A minibinder for the hydrogenase assembly chaperone HypC/HupF

A tryptophan lends its broad indole ring to one side of a binding site on HypC/HupF, a hydrogenase assembly chaperone from Bacillota. The rest of the site is mostly nonpolar, with a histidine and a threonine offering hydrogen bonds among the methionines and leucines.

Target sequence: MCIGMPCEVIENSGMWGTVDYCGNRMEVMMTLVPKAVPGSWVLVHAGLAIQQIDLQDAEETLALLKELEGHE

Starting binder, 74 residues: SDRLVEKIKDVIIALLDGPSEEAANKAKKIAKEIKDDEELVEILRQLLEFVARKNPDSELIQKLVEEVKEIFNQ

Folding the sequences together gives this model.
Amino acid sequence: MCIGMPCEVIENSGMWGTVDYCGNRMEVMMTLVPKAVPGSWVLVHAGLAIQQIDLQDAEETLALLKELEGHE
Amino acid sequence: SDRLVEKIKDVIIALLDGPSEEAANKAKKIAKEIKDDEELVEILRQLLEFVARKNPDSELIQKLVEEVKEIFNQ
Repeated sequence: MCIGMPCEVIENSGMWGTVDYCGNRMEVMMTLVPKAVPGSWVLVHAGLAIQQIDLQDAEETLALLKELEGHE
Repeated sequence: SDRLVEKIKDVIIALLDGPSEEAANKAKKIAKEIKDDEELVEILRQLLEFVARKNPDSELIQKLVEEVKEIFNQ
């Protein structure tokens, strides 16, 4: 099980889309989440959006990732 | 079905994390299970093409893509 990066969907064309992670936009494959709409959130792993998540899950995941960065 | 989509997701993540014969064999078993479901066939085809783009020098992945194409052409 990998931890995905929570990203906001900016645009989704069905197979490909653009997402935002902390102000950084990137193209990701959206094949597993073809109905994800702009403004919604997805977990991204290795350039692939693996599932839709709600805002609360996205915020909890971001908080965990920030804690991991702080344990340098 | 949701079960089959989850199996596709799990095997694709495994292949993206590192090509292995175990993951490739699982992908072939899934391909055989879904071959009559046109939507799932297209999903797996797109995802395996993505895996191949991420692993352009992997003979294991190249072989997997061809084997899955053969399964879908039966």

The binder presents two helices to the target. From helix 1, K9, I13 and L16 cover target L32, I50 and A46, while D17 hydrogen-bonds to target H45. From helix 3, I43, Q46 and L47 gather around target T31, and F50 meets the tryptophan, target W16.

All structures and binding effects here are computed, not measured, and may be mistaken. Each round makes one or more changes to the parent, the best binder up to that point.

1. E49D+A52L alters two helix 3 residues, neither in lasting contact with the target. The pair is expected to help, and it is carried forward. The new side chains make no lasting contact either, so the interface does not explain the result. An effect on the binder's own helices is possible, but it cannot be assigned to one change.

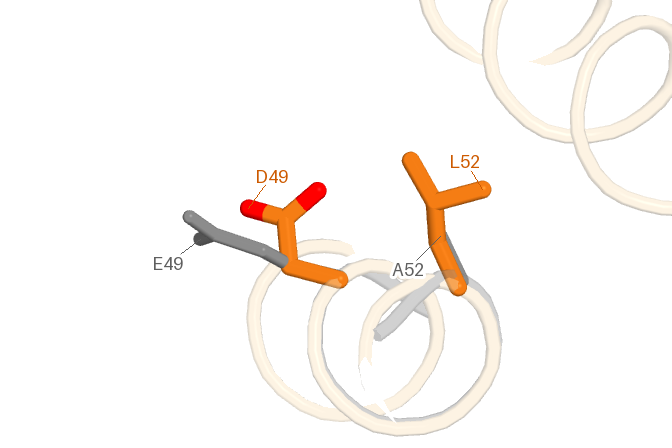
E49D+A52L, with old side chains gray and new ones orange; target residues, blue in the close-ups, are too distant to appear here. These views use one predicted model apiece and draw its polar contacts as dashes; the discussion ignores those that don't recur across predictions.

2. I12Y+F50N enlarges a helix 1 residue that grazes target L48 and replaces the ring lying against target W16, M29 and G47. The result is a large predicted loss. The variant has no reliable placement on the target. A small amide is probably a poor substitute for phenylalanine in such nonpolar surroundings, although the tyrosine may also contribute.

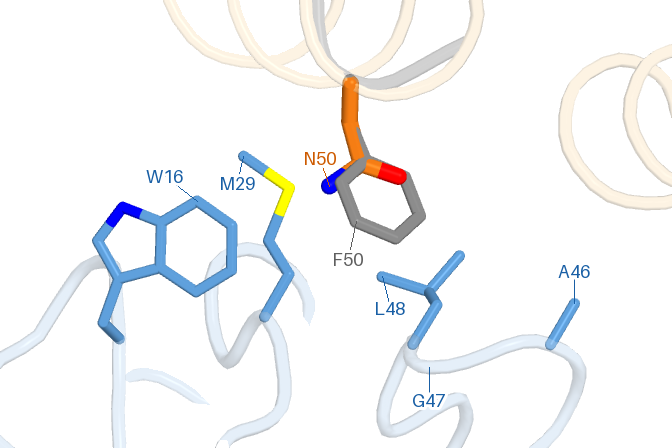
F50N laid onto the parent's pose, among target W16, M29, A46, G47 and L48.

3. I12A+L47Q trims the isoleucine near target L48 and puts an amide in place of the helix 3 leucine that rests on target T31, L32 and L48. This is expected to reduce affinity sharply. No dependable complex emerges. Burying glutamine among leucines would cost it its hydrogen bonds to water, and the alanine may separately loosen the binder's fold.

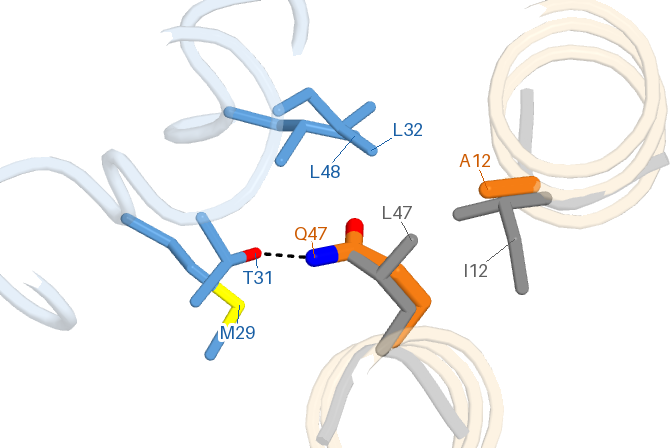
I12A+L47Q beside target M29, T31, L32 and L48.

4. L47A, on its own, cuts the leucine touching target T31, L32 and L48 back to a methyl group. It is expected to hurt badly, and the binding orientation becomes uncertain. Alanine is nonpolar and suits a helix, so the likely cause is missing volume: this part of the target appears to need a side chain large enough to fill it.

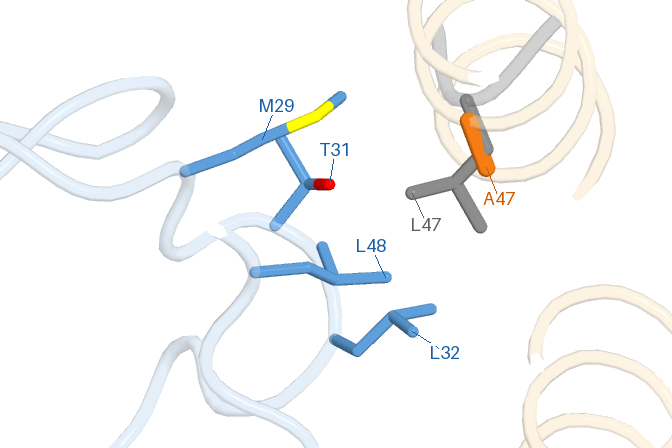
L47A opposite target M29, T31, L32 and L48.

5. K9E+I13V changes neighboring turns of helix 1, where K9 lies along target L32 and I50, and I13 touches target C2 and I50. A large predicted loss follows, with no well-defined complex. Both replacements are shorter and may leave target I50 less well covered. Glutamate also reverses a charge, and these effects cannot be separated here.

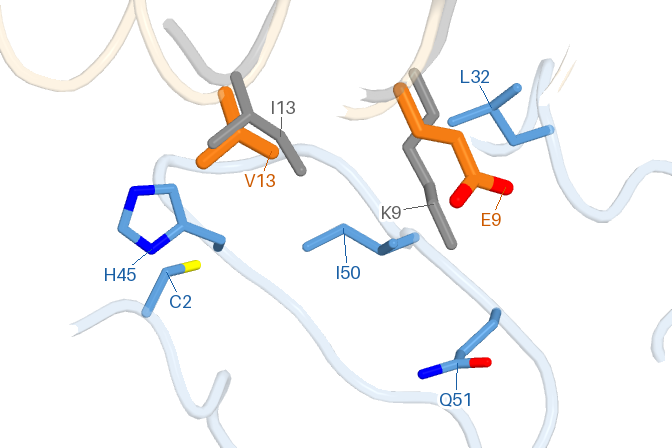
K9E+I13V with target C2, L32, H45, I50 and Q51.

6. I12F+D17N places a ring at the position that brushes target L48 and neutralizes the aspartate bonded to target H45. The combination is expected to reduce affinity greatly, and its contacts cannot be read with confidence. Asparagine retains the shape of aspartate but may be a weaker partner for histidine. Crowding by the new phenylalanine is also plausible.

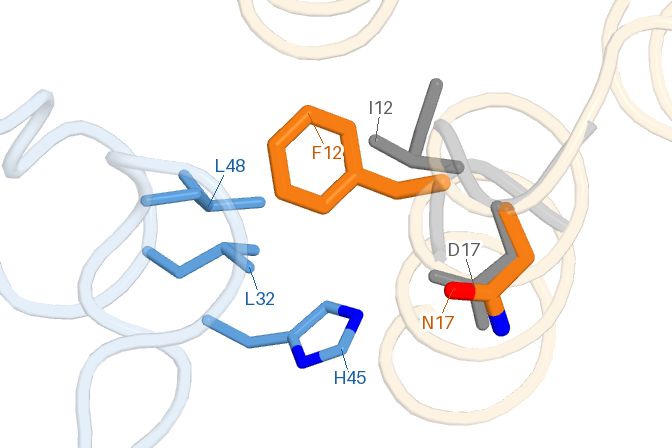
I12F+D17N laid onto the parent's pose, near target L32, H45 and L48.

7. D37S replaces an acidic loop residue that has no persistent contact with the target. It is expected to enhance affinity and becomes part of the parent. The serine gains no target partner, and binder I13 loses its contact with target C2, so the contacts offer no explanation. Removing a charge from an acidic stretch may ease repulsion within the binder.

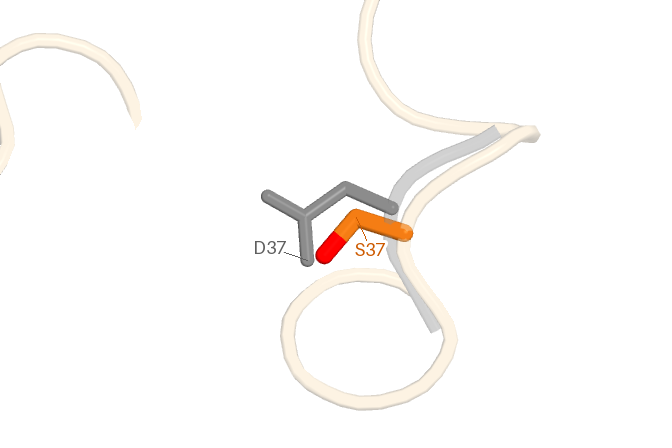
D37S, with no target residue near enough to draw.

8. K9V+F50V puts valine both where lysine spans target L32 and I50 and where phenylalanine meets target W16, M29 and G47. The predicted loss is large, and no convincing arrangement of the two proteins is found. Nonpolar character alone seems insufficient. Valine has less reach than either original residue, and its branching next to the backbone is unfavorable in helices.

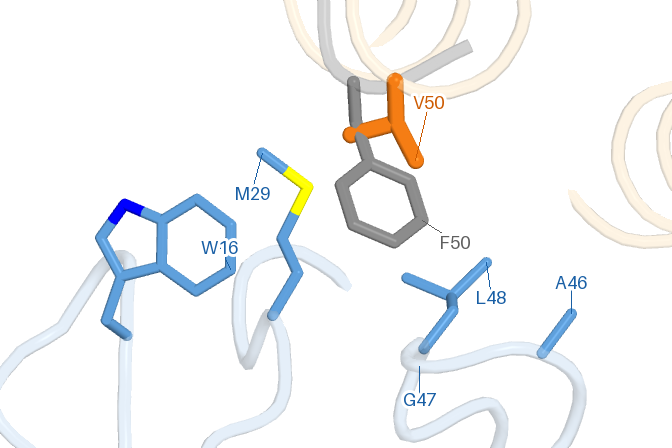
F50V facing target W16, M29, A46, G47 and L48.

9. D17E+L47F lengthens the acid that bonds to target H45 and enlarges the leucine seated on target T31, L32 and L48. Together they are expected to hurt severely, leaving the binder without a trustworthy position. Each change preserves chemical class, which points to geometry: the longer acid may overshoot the histidine, or the rigid ring may not fit where leucine does.

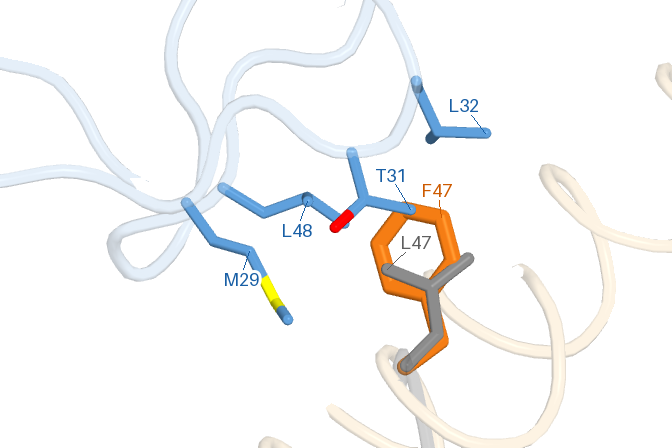
L47F laid onto the parent's pose, against target M29, T31, L32 and L48.

10. D17L exchanges the hydrogen-bonding partner of target H45 for a hydrocarbon of similar shape. This single change brings a large predicted loss. The model no longer settles on a binding mode. Since the leucine side chain cannot accept a hydrogen bond, the result suggests that a polar link to the histidine helps hold helix 1 in place.

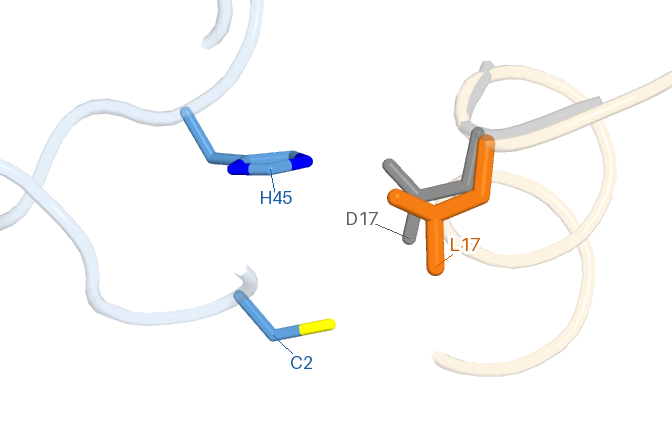
D17L next to target C2 and H45.

11. K9R+R53M changes the lysine lying across target L32 and I50 and a helix 3 arginine that only skims target W16. The pair is expected to enhance affinity, and both changes pass into the parent. R9 keeps the lysine's partners, while M53 now sits against target W16. Methionine's flexible, polarizable side chain suits an indole ring, making this a plausible source of the gain, though neither change is tested alone.

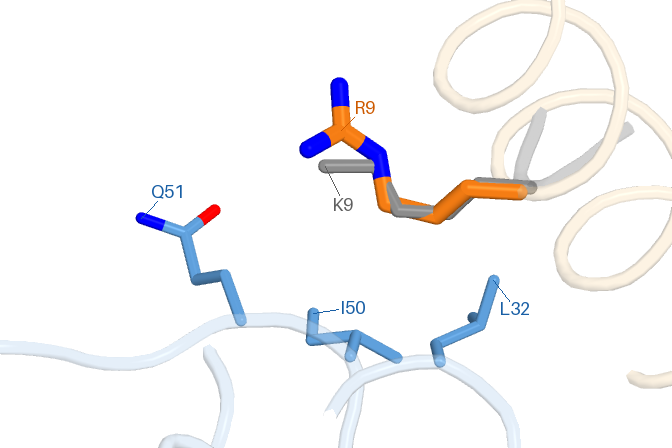
K9R alongside target L32, I50 and Q51.

12. R45M+V68A alters residues in helices 3 and 4 that have no regular target partner. Predicted affinity is essentially unchanged, and the parent is retained. Neither replacement engages the target. Unlike the arginine-to-methionine change at binder position 53, the one at position 45 finds no target surface to cover.

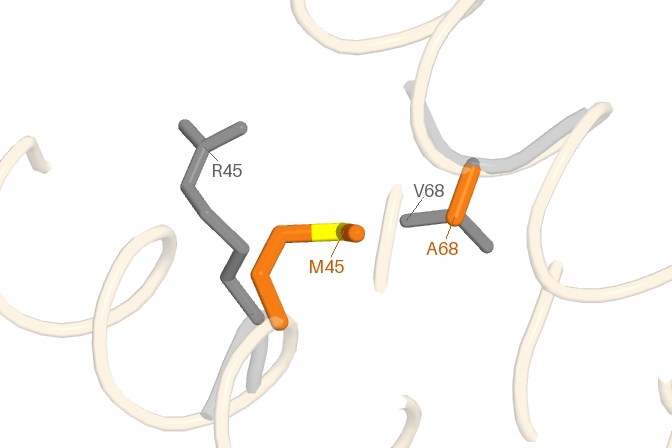
R45M+V68A, with no target residue in drawing range.

13. F50Y+K54G adds a hydroxyl to the ring contacting target W16, M29 and G47, and removes a helix 3 side chain that lightly touches target A46. The outcome is a predicted loss. Y50 stays against target W16 and M29 and hydrogen-bonds to the backbone of target A46, but gives up target G47. G54 makes no lasting contact, and binder L16 parts from target L48. The new bond apparently fails to offset disturbed packing, a helix loosened by glycine, or both.

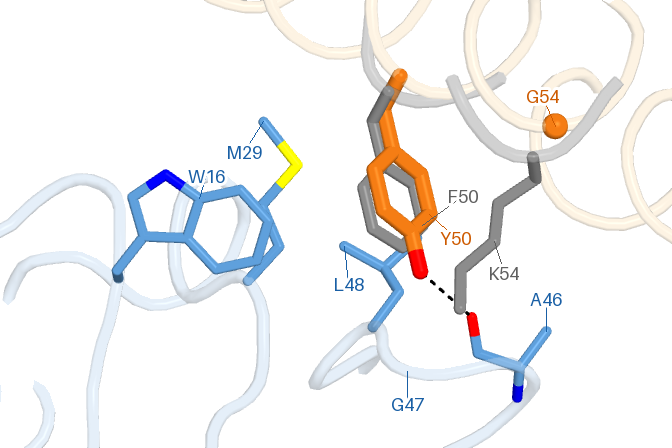
F50Y+K54G with target W16, M29, A46, G47 and L48.

14. R9L+F50Y substitutes leucine for the arginine over target L32 and I50, and tyrosine for the phenylalanine at target W16, M29 and G47. This is expected to reduce affinity steeply, and no credible complex is obtained. Tyrosine is compatible with a modelled interface in round 13, so the deeper loss may reflect the shorter, uncharged residue at position 9. The comparison is indirect, since that round also changes K54.

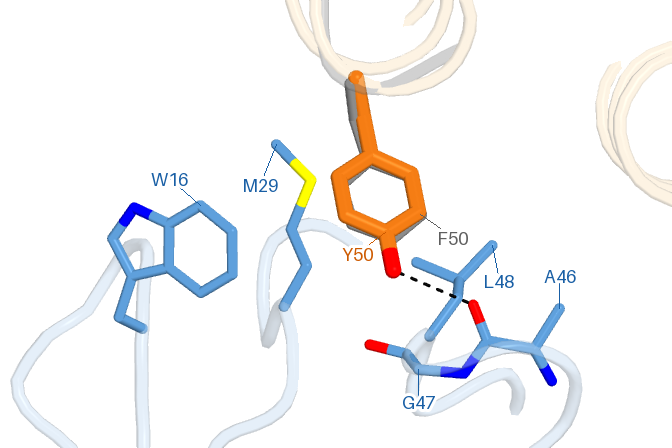
F50Y among target W16, M29, A46, G47 and L48.

15. L16E+Q46F touches both binding helices. L16 covers target A46 and L48, while Q46 leans on target M15 and T31 and hydrogen-bonds to the threonine. The changes are expected to hurt greatly, and the binder's placement is unresolved. Either could be responsible, as glutamate brings charge to a nonpolar patch and phenylalanine cannot reproduce the glutamine's hydrogen bond.

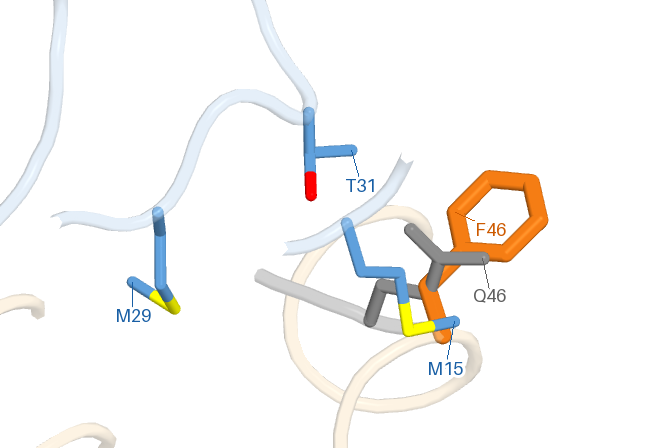
Q46F near target M15, M29 and T31.

16. Q46H+L47N replaces adjacent helix 3 residues, the glutamine at target M15 and T31 and the leucine at target T31, L32 and L48. A large predicted loss results. H46 retains only target M15. N47 takes over hydrogen bonding to target T31 but leaves the leucine's nonpolar contacts unmade, and binder L16 loses target L48. A relocated hydrogen bond seems a poor exchange for uncovering the target's leucines.

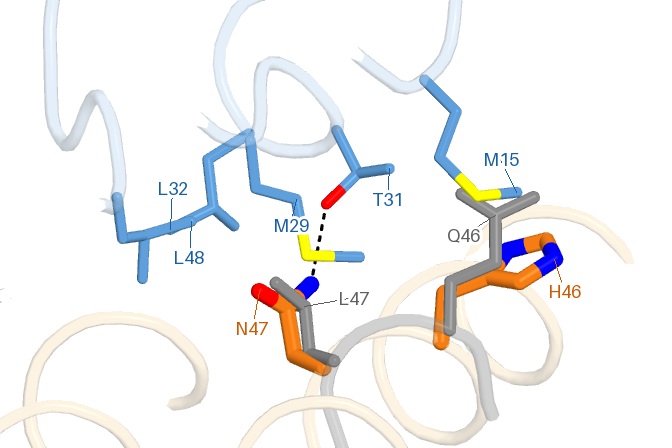
Q46H+L47N with target M15, M29, T31, L32 and L48.

17. F50L+K54E swaps the ring against target W16, M29 and G47 for an aliphatic side chain and reverses the charge at the fringe of target A46. The pair is expected to reduce affinity substantially, with no reliable bound structure. Leucine may lack the broad, flat face that suits the tryptophan and glycine, though the charge reversal could share the blame.

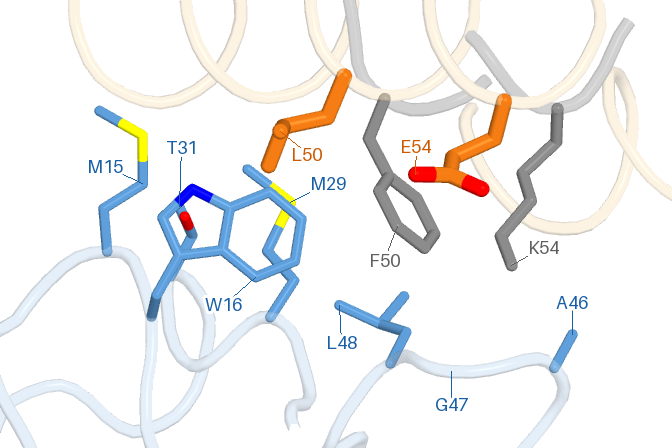
F50L+K54E laid onto the parent's pose, with target residues including W16, M29, A46 and G47.

18. N25D introduces an acid in helix 2, at a position without sustained target contact. The predicted effect is neutral, so the parent stands. The aspartate likewise stays clear of the target. A change of nearly identical shape, away from the binding face, is probably easy to accommodate.

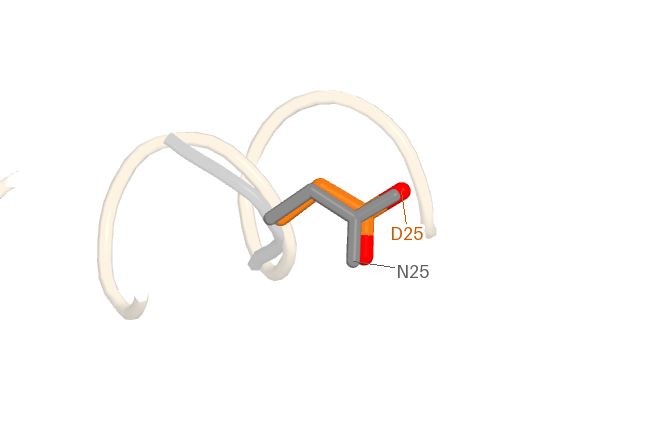
N25D, with no target residue close enough to show.

19. R9N shortens and neutralizes the helix 1 side chain that stretches over target L32 and I50. It is expected to hurt markedly. N9 still touches target L32 and forms a hydrogen bond to the backbone of target I50, but no longer lies against that isoleucine. Binder L16 also loses target L48. The long hydrocarbon stems of lysine and arginine probably supply coverage that asparagine cannot, and their positive charge may matter too.

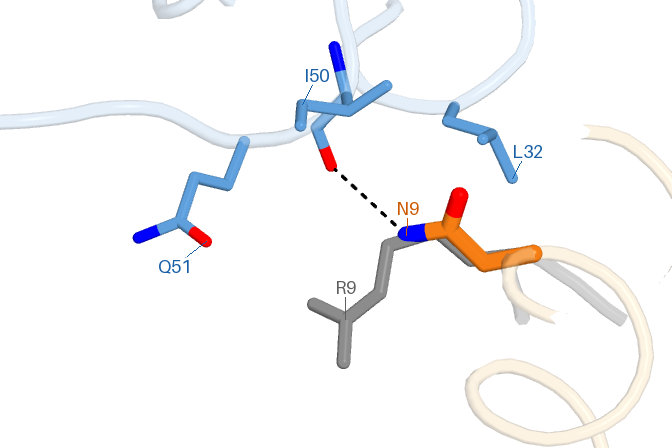
R9N beside target L32, I50 and Q51.

The best design is the parent formed in round 11, carrying K9R+D37S+E49D+A52L+R53M. It represents a large predicted gain over the start, and its interface is modelled with confidence.

Final sequence: SDRLVEKIRDVIIALLDGPSEEAANKAKKIAKEIKDSEELVEILRQLLDFVLMKNPDSELIQKLVEEVKEIFNQ

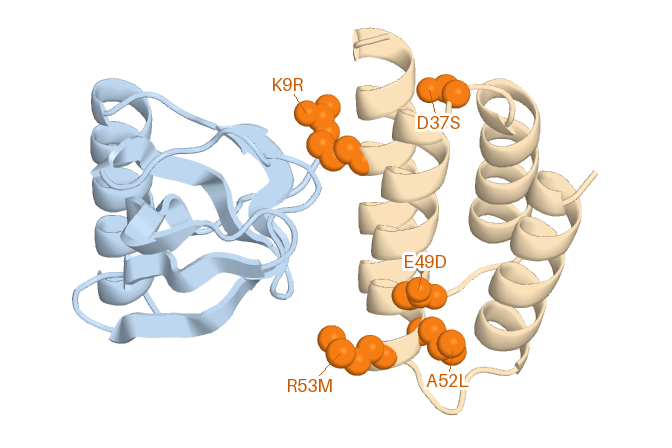
The whole final complex, with the target pale blue, the binder pale orange and the side chains of K9R+D37S+E49D+A52L+R53M as orange spheres.

The predictions favor a binder that closely covers the target's nonpolar surface while supplying partners for its histidine and threonine. On helix 3, this means leucine at position 47 over target T31, L32 and L48, and phenylalanine at 50 against target W16, M29 and G47. Methionine at 53 adds cover for the tryptophan. I43 and Q46 flank target T31, with the glutamine providing a hydrogen bond and also reaching target M15.

On helix 1, the predictions favor a long, positively charged residue at position 9 across target L32 and I50, and aspartate at 17 for target H45. Between them, nonpolar I13 meets target C2, H45 and I50, and L16 covers target A46 and L48. Single changes support the importance of binder positions 9, 17 and 47. The other preferences rest on paired changes or on the modelled contacts alone.

The changes to avoid, by these predictions, are those that shorten the contacting side chains, put polar groups on the nonpolar patches, or remove the histidine's partner. Extra bulk is no guarantee of a better fit, and new hydrogen bonds do not rescue the variants that surrender packing. The predicted gains come from keeping the central contacts while adjusting the rim of the interface and positions beyond it.